# Substitutions in an antibody Fv against a worm ubiquitin-like domain

A lysine on the target's first strand set a positive charge amid a surface rich in aromatic rings and bordered by an acidic loop. That surface belonged to the ubiquitin-like domain of the ubiquitin-like protein 1-ribosomal protein eS31 fusion protein from Caenorhabditis elegans.

Target sequence: MVFVKTLHRTLFLEVAANEDVLSIKQKIEAAEGIPAEEQRLCYAGRQLEDSDCGIDSEATIYVNLELLGG

Starting antibody Fv: VH: QVQLVQSGAEVKKPGASVKVSCKGSGYTFTNHDIHWVRQAPGQRLEWIGEIIPVYRAALYNQKFKGRVTLTVDISASTAYMELSSLRSEDTAVYYCAREGDLRPGPFIWGQGTLVTVSS VL: DVVMTQSPLSLPVTPGEPASISCRSSQSLKASHDFNALNWYLQKPGQSPQLLIEGGSKRYSGVPDRFSGSGSGTDFTLKISRVEAEDVGVYYCMQILQAPLTFGQGTKVEIK

Here is the predicted structure of the unmutated complex.
Amino acid sequence: MVFVKTLHRTLFLEVAANEDVLSIKQKIEAAEGIPAEEQRLCYAGRQLEDSDCGIDSEATIYVNLELLGG
Amino acid sequence: QVQLVQSGAEVKKPGASVKVSCKGSGYTFTNHDIHWVRQAPGQRLEWIGEIIPVYRAALYNQKFKGRVTLTVDISASTAYMELSSLRSEDTAVYYCAREGDLRPGPFIWGQGTLVTVSS
Amino acid sequence: DVVMTQSPLSLPVTPGEPASISCRSSQSLKASHDFNALNWYLQKPGQSPQLLIEGGSKRYSGVPDRFSGSGSGTDFTLKISRVEAEDVGVYYCMQILQAPLTFGQGTKVEIK
Repeated sequence: MVFVKTLHRTLFLEVAANEDVLSIKQKIEAAEGIPAEEQRLCYAGRQLEDSDCGIDSEATIYVNLELLGG
Repeated sequence: QVQLVQSGAEVKKPGASVKVSCKGSGYTFTNHDIHWVRQAPGQRLEWIGEIIPVYRAALYNQKFKGRVTLTVDISASTAYMELSSLRSEDTAVYYCAREGDLRPGPFIWGQGTLVTVSS
Repeated sequence: DVVMTQSPLSLPVTPGEPASISCRSSQSLKASHDFNALNWYLQKPGQSPQLLIEGGSKRYSGVPDRFSGSGSGTDFTLKISRVEAEDVGVYYCMQILQAPLTFGQGTKVEIK
């Protein structure tokens, strides 16, 4: 399970051990309605790529944080 | 070891502002959220909000909307909570607390900062 | 907001005897099959809160095994199998499911 934070709430998502980031984005889209291609996922201070996999159980992921221009 | 050290006690008049600092050490400051929680005398713990240092973004308890601002100085590994338009009911101990390594929610707490608002 | 209700609010205990604290939420805290968005904390006299139980049932590292958490959904229980003098203080449950994050009223455990 991973924790997905937005500016309003935390989603608690069941993920498979070898699930890639694109599949996670699709689960977030199903839960929140944000199109997967519009999602920017951040983990531990870096942005995840769609093909990344092996996200640890109980990881915290941030969705679409507003970065100030720069 | 992970440690959060807060600024000292403050005495303020109604209508003033207070800014409490929370310095983190023993970990990479930008890797974890910092929660702010207060405890008025004889009352339960109350969540104020949380700051996400790497993004300088915050989530707020709507009860404090318009009066509280959470900020960070990453180069100093320090989070700040500023509360404005103080009232006597804002008298409380204010805590910062870092999130856990792999789970959300307050984990390691600072020592607390007493803010007294005297009318 | 999710309302958290603890009982009892005051719990005098004899050392060596068990203690049990109830926490109820106004809505389900079940986040997945195996995870409830609920933590337990102990605030010893004159100290900051410290984490005891994560996710309703998982003891944090270094917490004695006399502490156990159970329950799911809306009803949660913290048990101390044999209370020791160092266990005195105020116990809080906290929900972490949604903002604003909220605490129970606290249960003051003291030696009688």

All structures and outcomes were computed rather than measured, with each effect judged by comparing predicted interfaces. Every step was made on the best design so far, called the parent sequence, and compared with it. Binder residues are marked heavy or light, and numbering runs sequentially along each chain instead of following an antibody scheme.

## Step 1: heavy p.Val54Phe

When heavy p.Val54Phe was introduced, the prediction was tighter binding. The starting design could not be placed reliably on the target, so this CDR-H2 valine had no contacts to read. With phenylalanine the complex took a defined shape, and the ring lay against target Cys42, Tyr62 and Asn64. A broad, flat side chain probably covered these strand residues in a way that the short valine could not. The variant became the parent sequence.

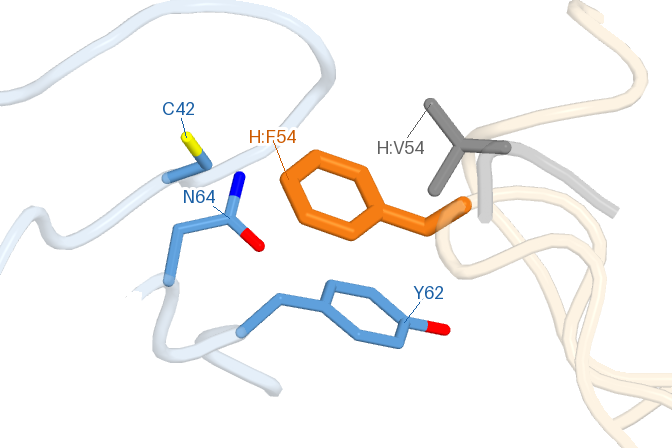
Heavy p.Val54Phe, with the old binder laid onto the new pose, the old side chain in gray, the new one in orange and target Cys42, Tyr62 and Asn64 in blue. The close-ups each come from a single predicted structure, whose polar contacts are dashed; the text goes by what most predictions agree on, which may be fewer bonds.

## Step 2: light p.Ile96Met

The computed estimate was that light p.Ile96Met left binding about unchanged. This CDR-L3 isoleucine only grazed target Phe12, and the more flexible methionine did the same. Elsewhere, heavy Asn31 lost its hydrogen bond to the backbone of target Gly45, at no evident net cost. The parent sequence kept its isoleucine.

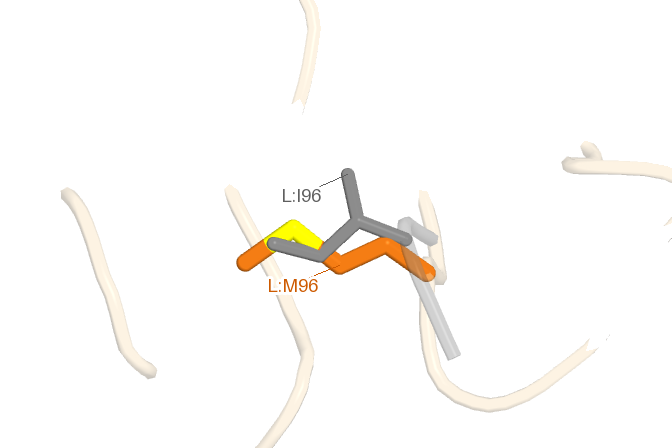
Light p.Ile96Met, with no target residue near enough to be drawn.

## Step 3: heavy p.Ala57Leu

With heavy p.Ala57Leu in place, the target was expected to be held more weakly. The alanine, in CDR-H2, had made marginal contact with target Leu7, whereas the leucine variant had no dependable binding geometry. A larger hydrophobic group can look attractive beside a target leucine, but there may have been too little room for one here. The substitution was dropped.

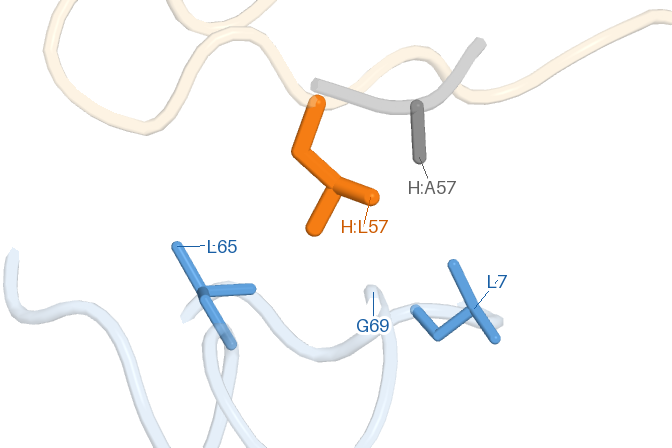
Heavy p.Ala57Leu, shown with target Leu7, Leu65 and Gly69.

## Step 4: heavy p.Phe54Tyr

Heavy p.Phe54Tyr gave a binder predicted to be on par with the parent sequence. Tyrosine rested on target Cys42, Tyr62 and Asn64 just as phenylalanine had, suggesting that the ring mattered and the hydroxyl added little. Heavy Pro104 gained packing against target Phe12, while heavy Asn31 lost its contact with target Ala44 and its hydrogen bond to the Gly45 backbone. Phenylalanine stayed.

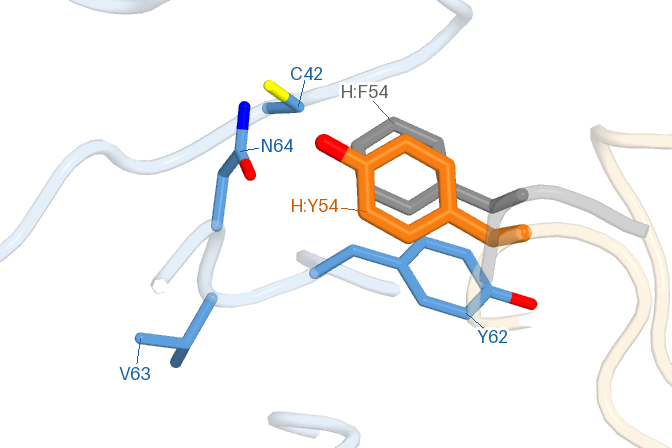
Heavy p.Phe54Tyr beside target Cys42, Tyr62, Val63 and Asn64.

## Step 5: heavy p.Arg103Lys + light p.Leu97Arg

For heavy p.Arg103Lys + light p.Leu97Arg, computed binding was essentially unaltered. In heavy CDR-H3, lysine preserved the arginine's positive charge, its packing against target Phe3 and Glu58, and its salt bridge to Glu58. In light CDR-L3, leucine and arginine alike merely brushed target Phe12. The similar contacts fitted the similar outcome, and neither substitution was carried forward.

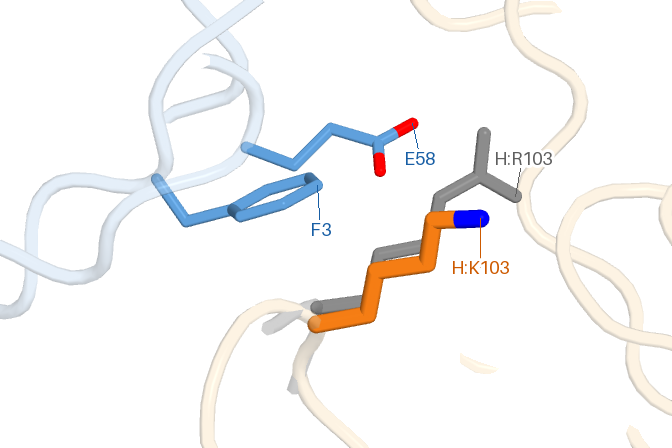
Heavy p.Arg103Lys beside target Phe3 and Glu58.

## Step 6: heavy p.Pro104Gly + light p.Phe35Tyr

Introducing heavy p.Pro104Gly + light p.Phe35Tyr led to much tighter predicted binding. Light Phe35, in CDR-L1, had nestled against target Met1, Phe3 and Phe12, and tyrosine kept those contacts while also reaching Glu58. Heavy Pro104, in CDR-H3, had leaned on target Phe3, whereas glycine only skimmed Phe3 and Glu58.

Neighbouring contacts shifted too. Heavy Leu102 settled onto target Asp56 and Ala59, while heavy Arg103 gave up its packing against target Phe3 and Glu58 along with its salt bridge. Light Glu54 came close to the similarly charged target Glu58. Glycine may have let the loop rearrange, and tyrosine may have suited the border between hydrophobic and acidic surface, but neither was tested alone. Both entered the parent sequence.

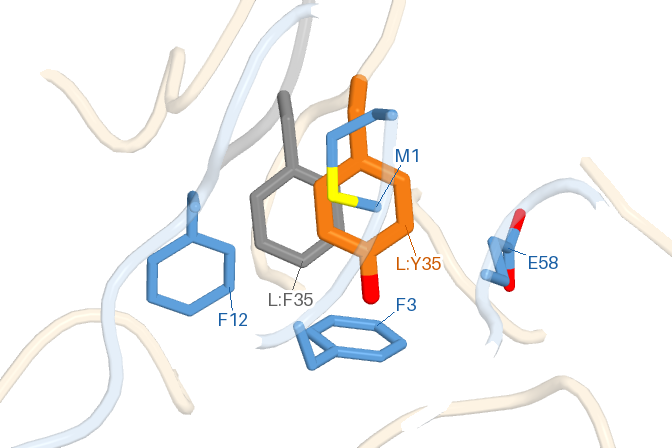
Light p.Phe35Tyr among target Met1, Phe3, Phe12 and Glu58.

## Step 7: light p.Ile96Tyr

The prediction was that light p.Ile96Tyr weakened binding. Tyrosine pressed against target Phe12, which isoleucine had scarcely reached. Contact between aromatic rings is often favorable, so this did not explain the decline, and the parent sequence was left alone.

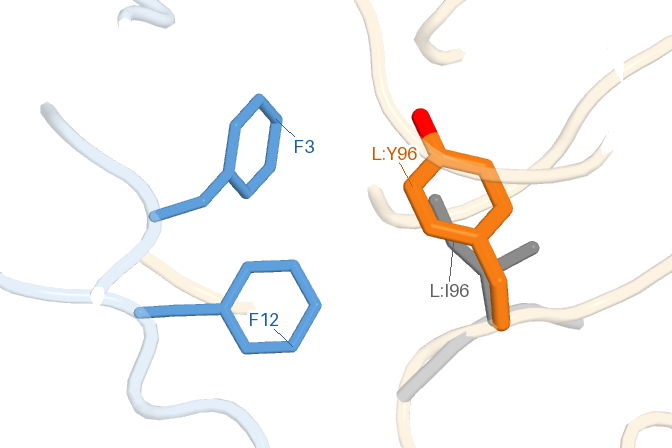
Light p.Ile96Tyr near target Phe3 and Phe12.

## Step 8: light p.Glu54Arg

With light p.Glu54Arg in place, the modelled hold on the target was weaker. This framework glutamate had sat near target Glu58, and arginine turned that pairing of like charges into a salt bridge. However, heavy Leu102 lost its packing against target Ala59. The new ion pair apparently did not repay the costs of the change, so glutamate remained.

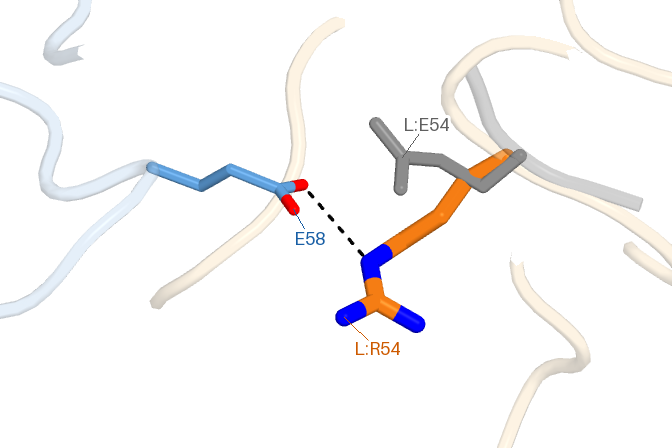
Light p.Glu54Arg opposite target Glu58.

## Step 9: light p.Glu54Lys

Light p.Glu54Lys gave a binder predicted to be poorer than the parent sequence. Lysine also replaced the like-charge contact with a salt bridge to target Glu58, this time with no contact lost elsewhere. The shift at heavy Leu102 therefore could not account for both results, and the contacts offered no shared explanation. The parent sequence again kept glutamate.

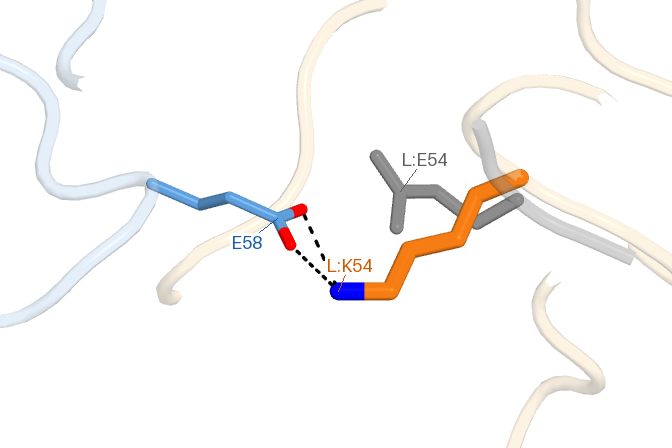
Light p.Glu54Lys opposite target Glu58.

## Step 10: heavy p.Phe54Ile + light p.Ile96Leu

For heavy p.Phe54Ile + light p.Ile96Leu, computed binding was far weaker. Heavy Phe54 had covered target Cys42, Tyr62 and Asn64, and light Ile96 had lain at the edge of target Phe12. The variant found no convincing placement at all. Removal of the ring was a plausible cause, but the paired change could not separate the two effects. Both were discarded.

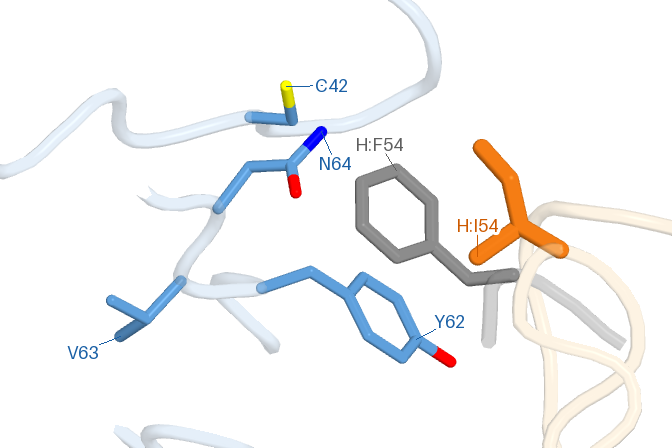
Heavy p.Phe54Ile, laid onto the parent's pose, with target Cys42, Tyr62, Val63 and Asn64.

## Step 11: heavy p.Asn31Trp

When heavy p.Asn31Trp was introduced, predicted binding became much looser. This CDR-H1 asparagine had packed against target Ala44 and hydrogen-bonded to the backbone of Gly45. Tryptophan lay against both residues and kept the bond from its own backbone to target Tyr62, but lost the one to Gly45. That bond had vanished harmlessly in steps 2 and 4, so the bulk of the indole against this loop was perhaps the greater problem. Asparagine was retained.

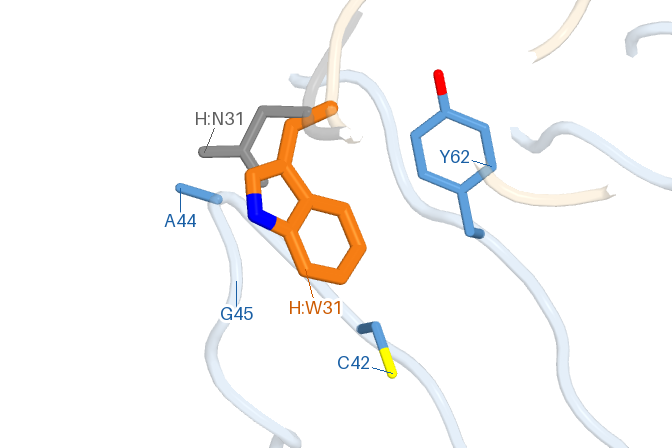
Heavy p.Asn31Trp beside target Cys42, Ala44, Gly45 and Tyr62.

## Step 12: heavy p.Tyr55Ile

The computed estimate was that heavy p.Tyr55Ile weakened binding sharply. This CDR-H2 tyrosine had hydrogen-bonded to the backbones of target Lys5 and Val63 while packing among Lys5, Thr6, Leu7, Tyr62 and Val63. Isoleucine offered neither the ring nor the hydroxyl, which probably explained why the complex no longer had a reliable arrangement. The substitution was set aside.

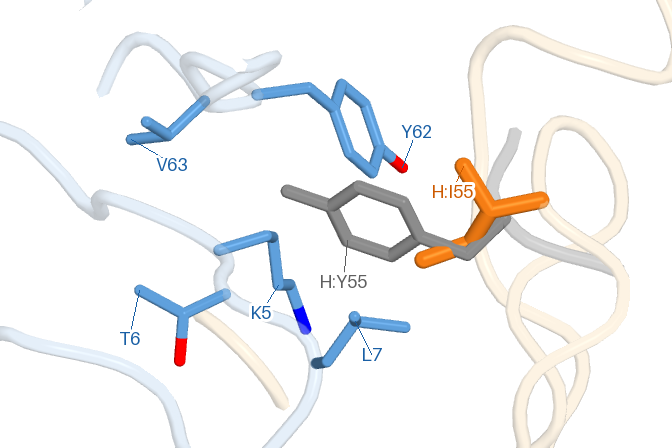
Heavy p.Tyr55Ile, laid onto the parent's pose, with target Lys5, Thr6, Leu7, Tyr62 and Val63.

## Step 13: light p.Ile96Leu

With light p.Ile96Leu alone, the target was expected to be held far more weakly. Both isomers just grazed target Phe12, and the only contact lost was the hydrogen bond from the backbone of heavy Asn31 to target Tyr62. This hardly explained so large a fall, especially as methionine had been tolerated in an earlier parent sequence. It did show that step 10 could not simply be blamed on the missing ring. Isoleucine stayed.

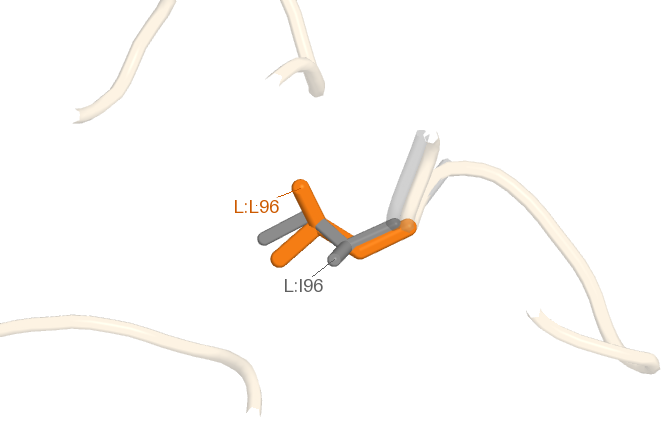
Light p.Ile96Leu, with no target residue close enough to appear.

## Step 14: heavy p.Leu102Ile

Heavy p.Leu102Ile produced a poorer predicted binder than the parent sequence. Leucine had sat snugly against target Asp56 and Ala59, whereas isoleucine made only glancing contact with Tyr43 and the loop from Asp56 to Ala59. Branching nearer the backbone may have spoiled the fit. Heavy Asp33 gained packing against target Tyr62, and heavy Asn31 lost its hydrogen bond to target Gly45. Leucine was kept.

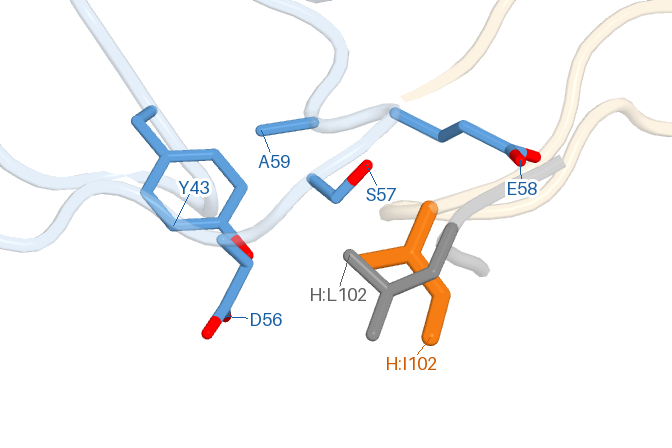
Heavy p.Leu102Ile with target Tyr43, Asp56, Ser57, Glu58 and Ala59.

## Step 15: heavy p.Tyr55Val

For heavy p.Tyr55Val, computed binding was much weaker. Tyrosine's packing and its hydrogen bonds to target Lys5 and Val63 again gave way to an uncertain complex. Together with step 12, this suggested that a short, branched side chain could not span the site, although neither step distinguished the ring's contribution from the hydroxyl's. Tyrosine remained.

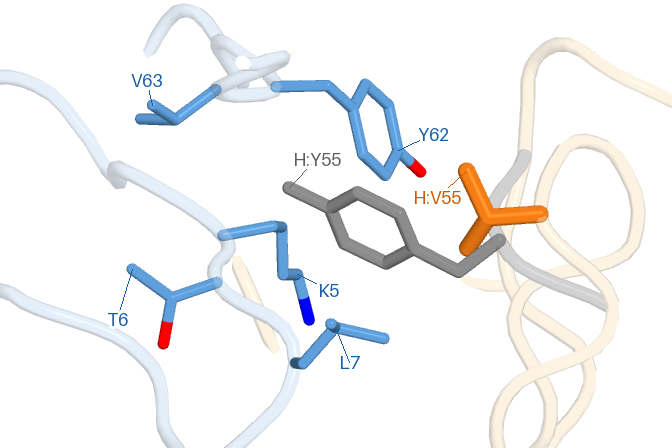
Heavy p.Tyr55Val, laid onto the parent's pose, with target Lys5, Thr6, Leu7, Tyr62 and Val63.

## Step 16: heavy p.Arg103Ser

Introducing heavy p.Arg103Ser brought tighter predicted binding. Since step 6, the arginine had lacked its salt bridge and only brushed target Phe3 and Glu58, and serine touched them just as lightly. The contacts thus did not explain the gain, though a long, charged side chain without a partner may have been a burden. Serine joined the parent sequence.

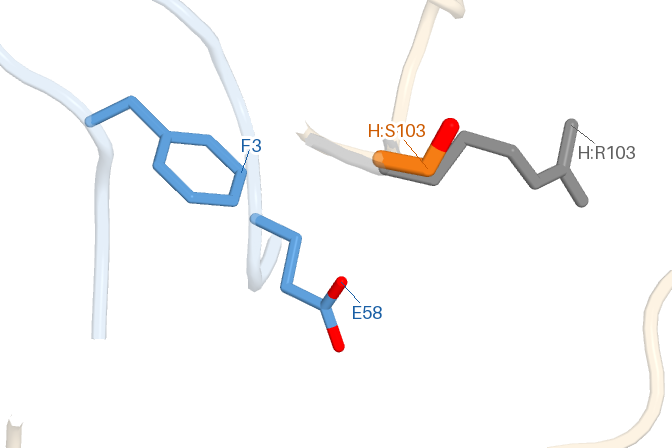
Heavy p.Arg103Ser near target Phe3 and Glu58.

## Step 17: heavy p.Leu102His

The prediction was that heavy p.Leu102His left binding roughly unchanged. Histidine kept leucine's packing against target Asp56 but not against Ala59. Since isoleucine had loosened both and fared worse, close contact with Asp56 may have mattered more. Histidine was not carried forward.

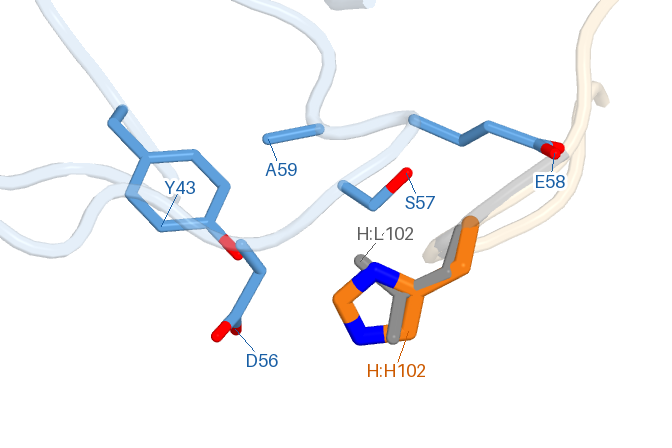
Heavy p.Leu102His with target Tyr43, Asp56, Ser57, Glu58 and Ala59.

## The resulting design

The best design carried heavy p.Val54Phe + heavy p.Arg103Ser + heavy p.Pro104Gly + light p.Phe35Tyr. It had a confidently modelled interface and was predicted to bind far better than the start.

Final sequence: VH: QVQLVQSGAEVKKPGASVKVSCKGSGYTFTNHDIHWVRQAPGQRLEWIGEIIPFYRAALYNQKFKGRVTLTVDISASTAYMELSSLRSEDTAVYYCAREGDLSGGPFIWGQGTLVTVSS VL: DVVMTQSPLSLPVTPGEPASISCRSSQSLKASHDYNALNWYLQKPGQSPQLLIEGGSKRYSGVPDRFSGSGSGTDFTLKISRVEAEDVGVYYCMQILQAPLTFGQGTKVEIK

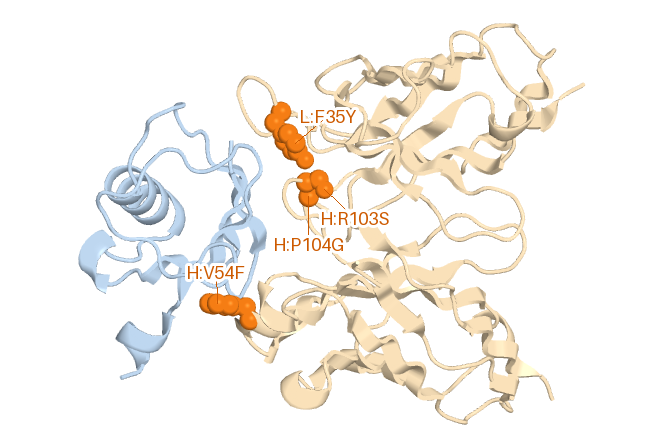
The whole final complex, with the target in pale blue, the binder in pale orange and the side chains that differ from the start as orange spheres.

## What this target wanted from a binder

The predictions favored adjacent aromatic residues in CDR-H2: phenylalanine or tyrosine at heavy position 54, over target Cys42, Tyr62 and Asn64, and heavy Tyr55, bonded to the target backbone. Heavy Asp33, Glu50 and Glu99 surrounded the first-strand lysine, target Lys5, with salt bridges, although no step tested them.

On the light chain, Tyr35 covered target Met1, Phe3, Phe12 and Glu58, and was favored together with glycine at heavy position 104. Light Ala31, Ala37 and Leu97 gathered around target Phe12, while light Lys58 paired with target Glu58. The predictions also favored compact heavy Asn31 beside target Ala44 and Gly45, leucine or histidine at heavy position 102 against target Asp56, and serine over an unpaired arginine at heavy position 103.

They disfavored added bulk at heavy positions 31 and 57, beta-branched replacements at heavy positions 55 and 102, leucine or tyrosine at light position 96, and a positive charge at light position 54, even though it formed a salt bridge.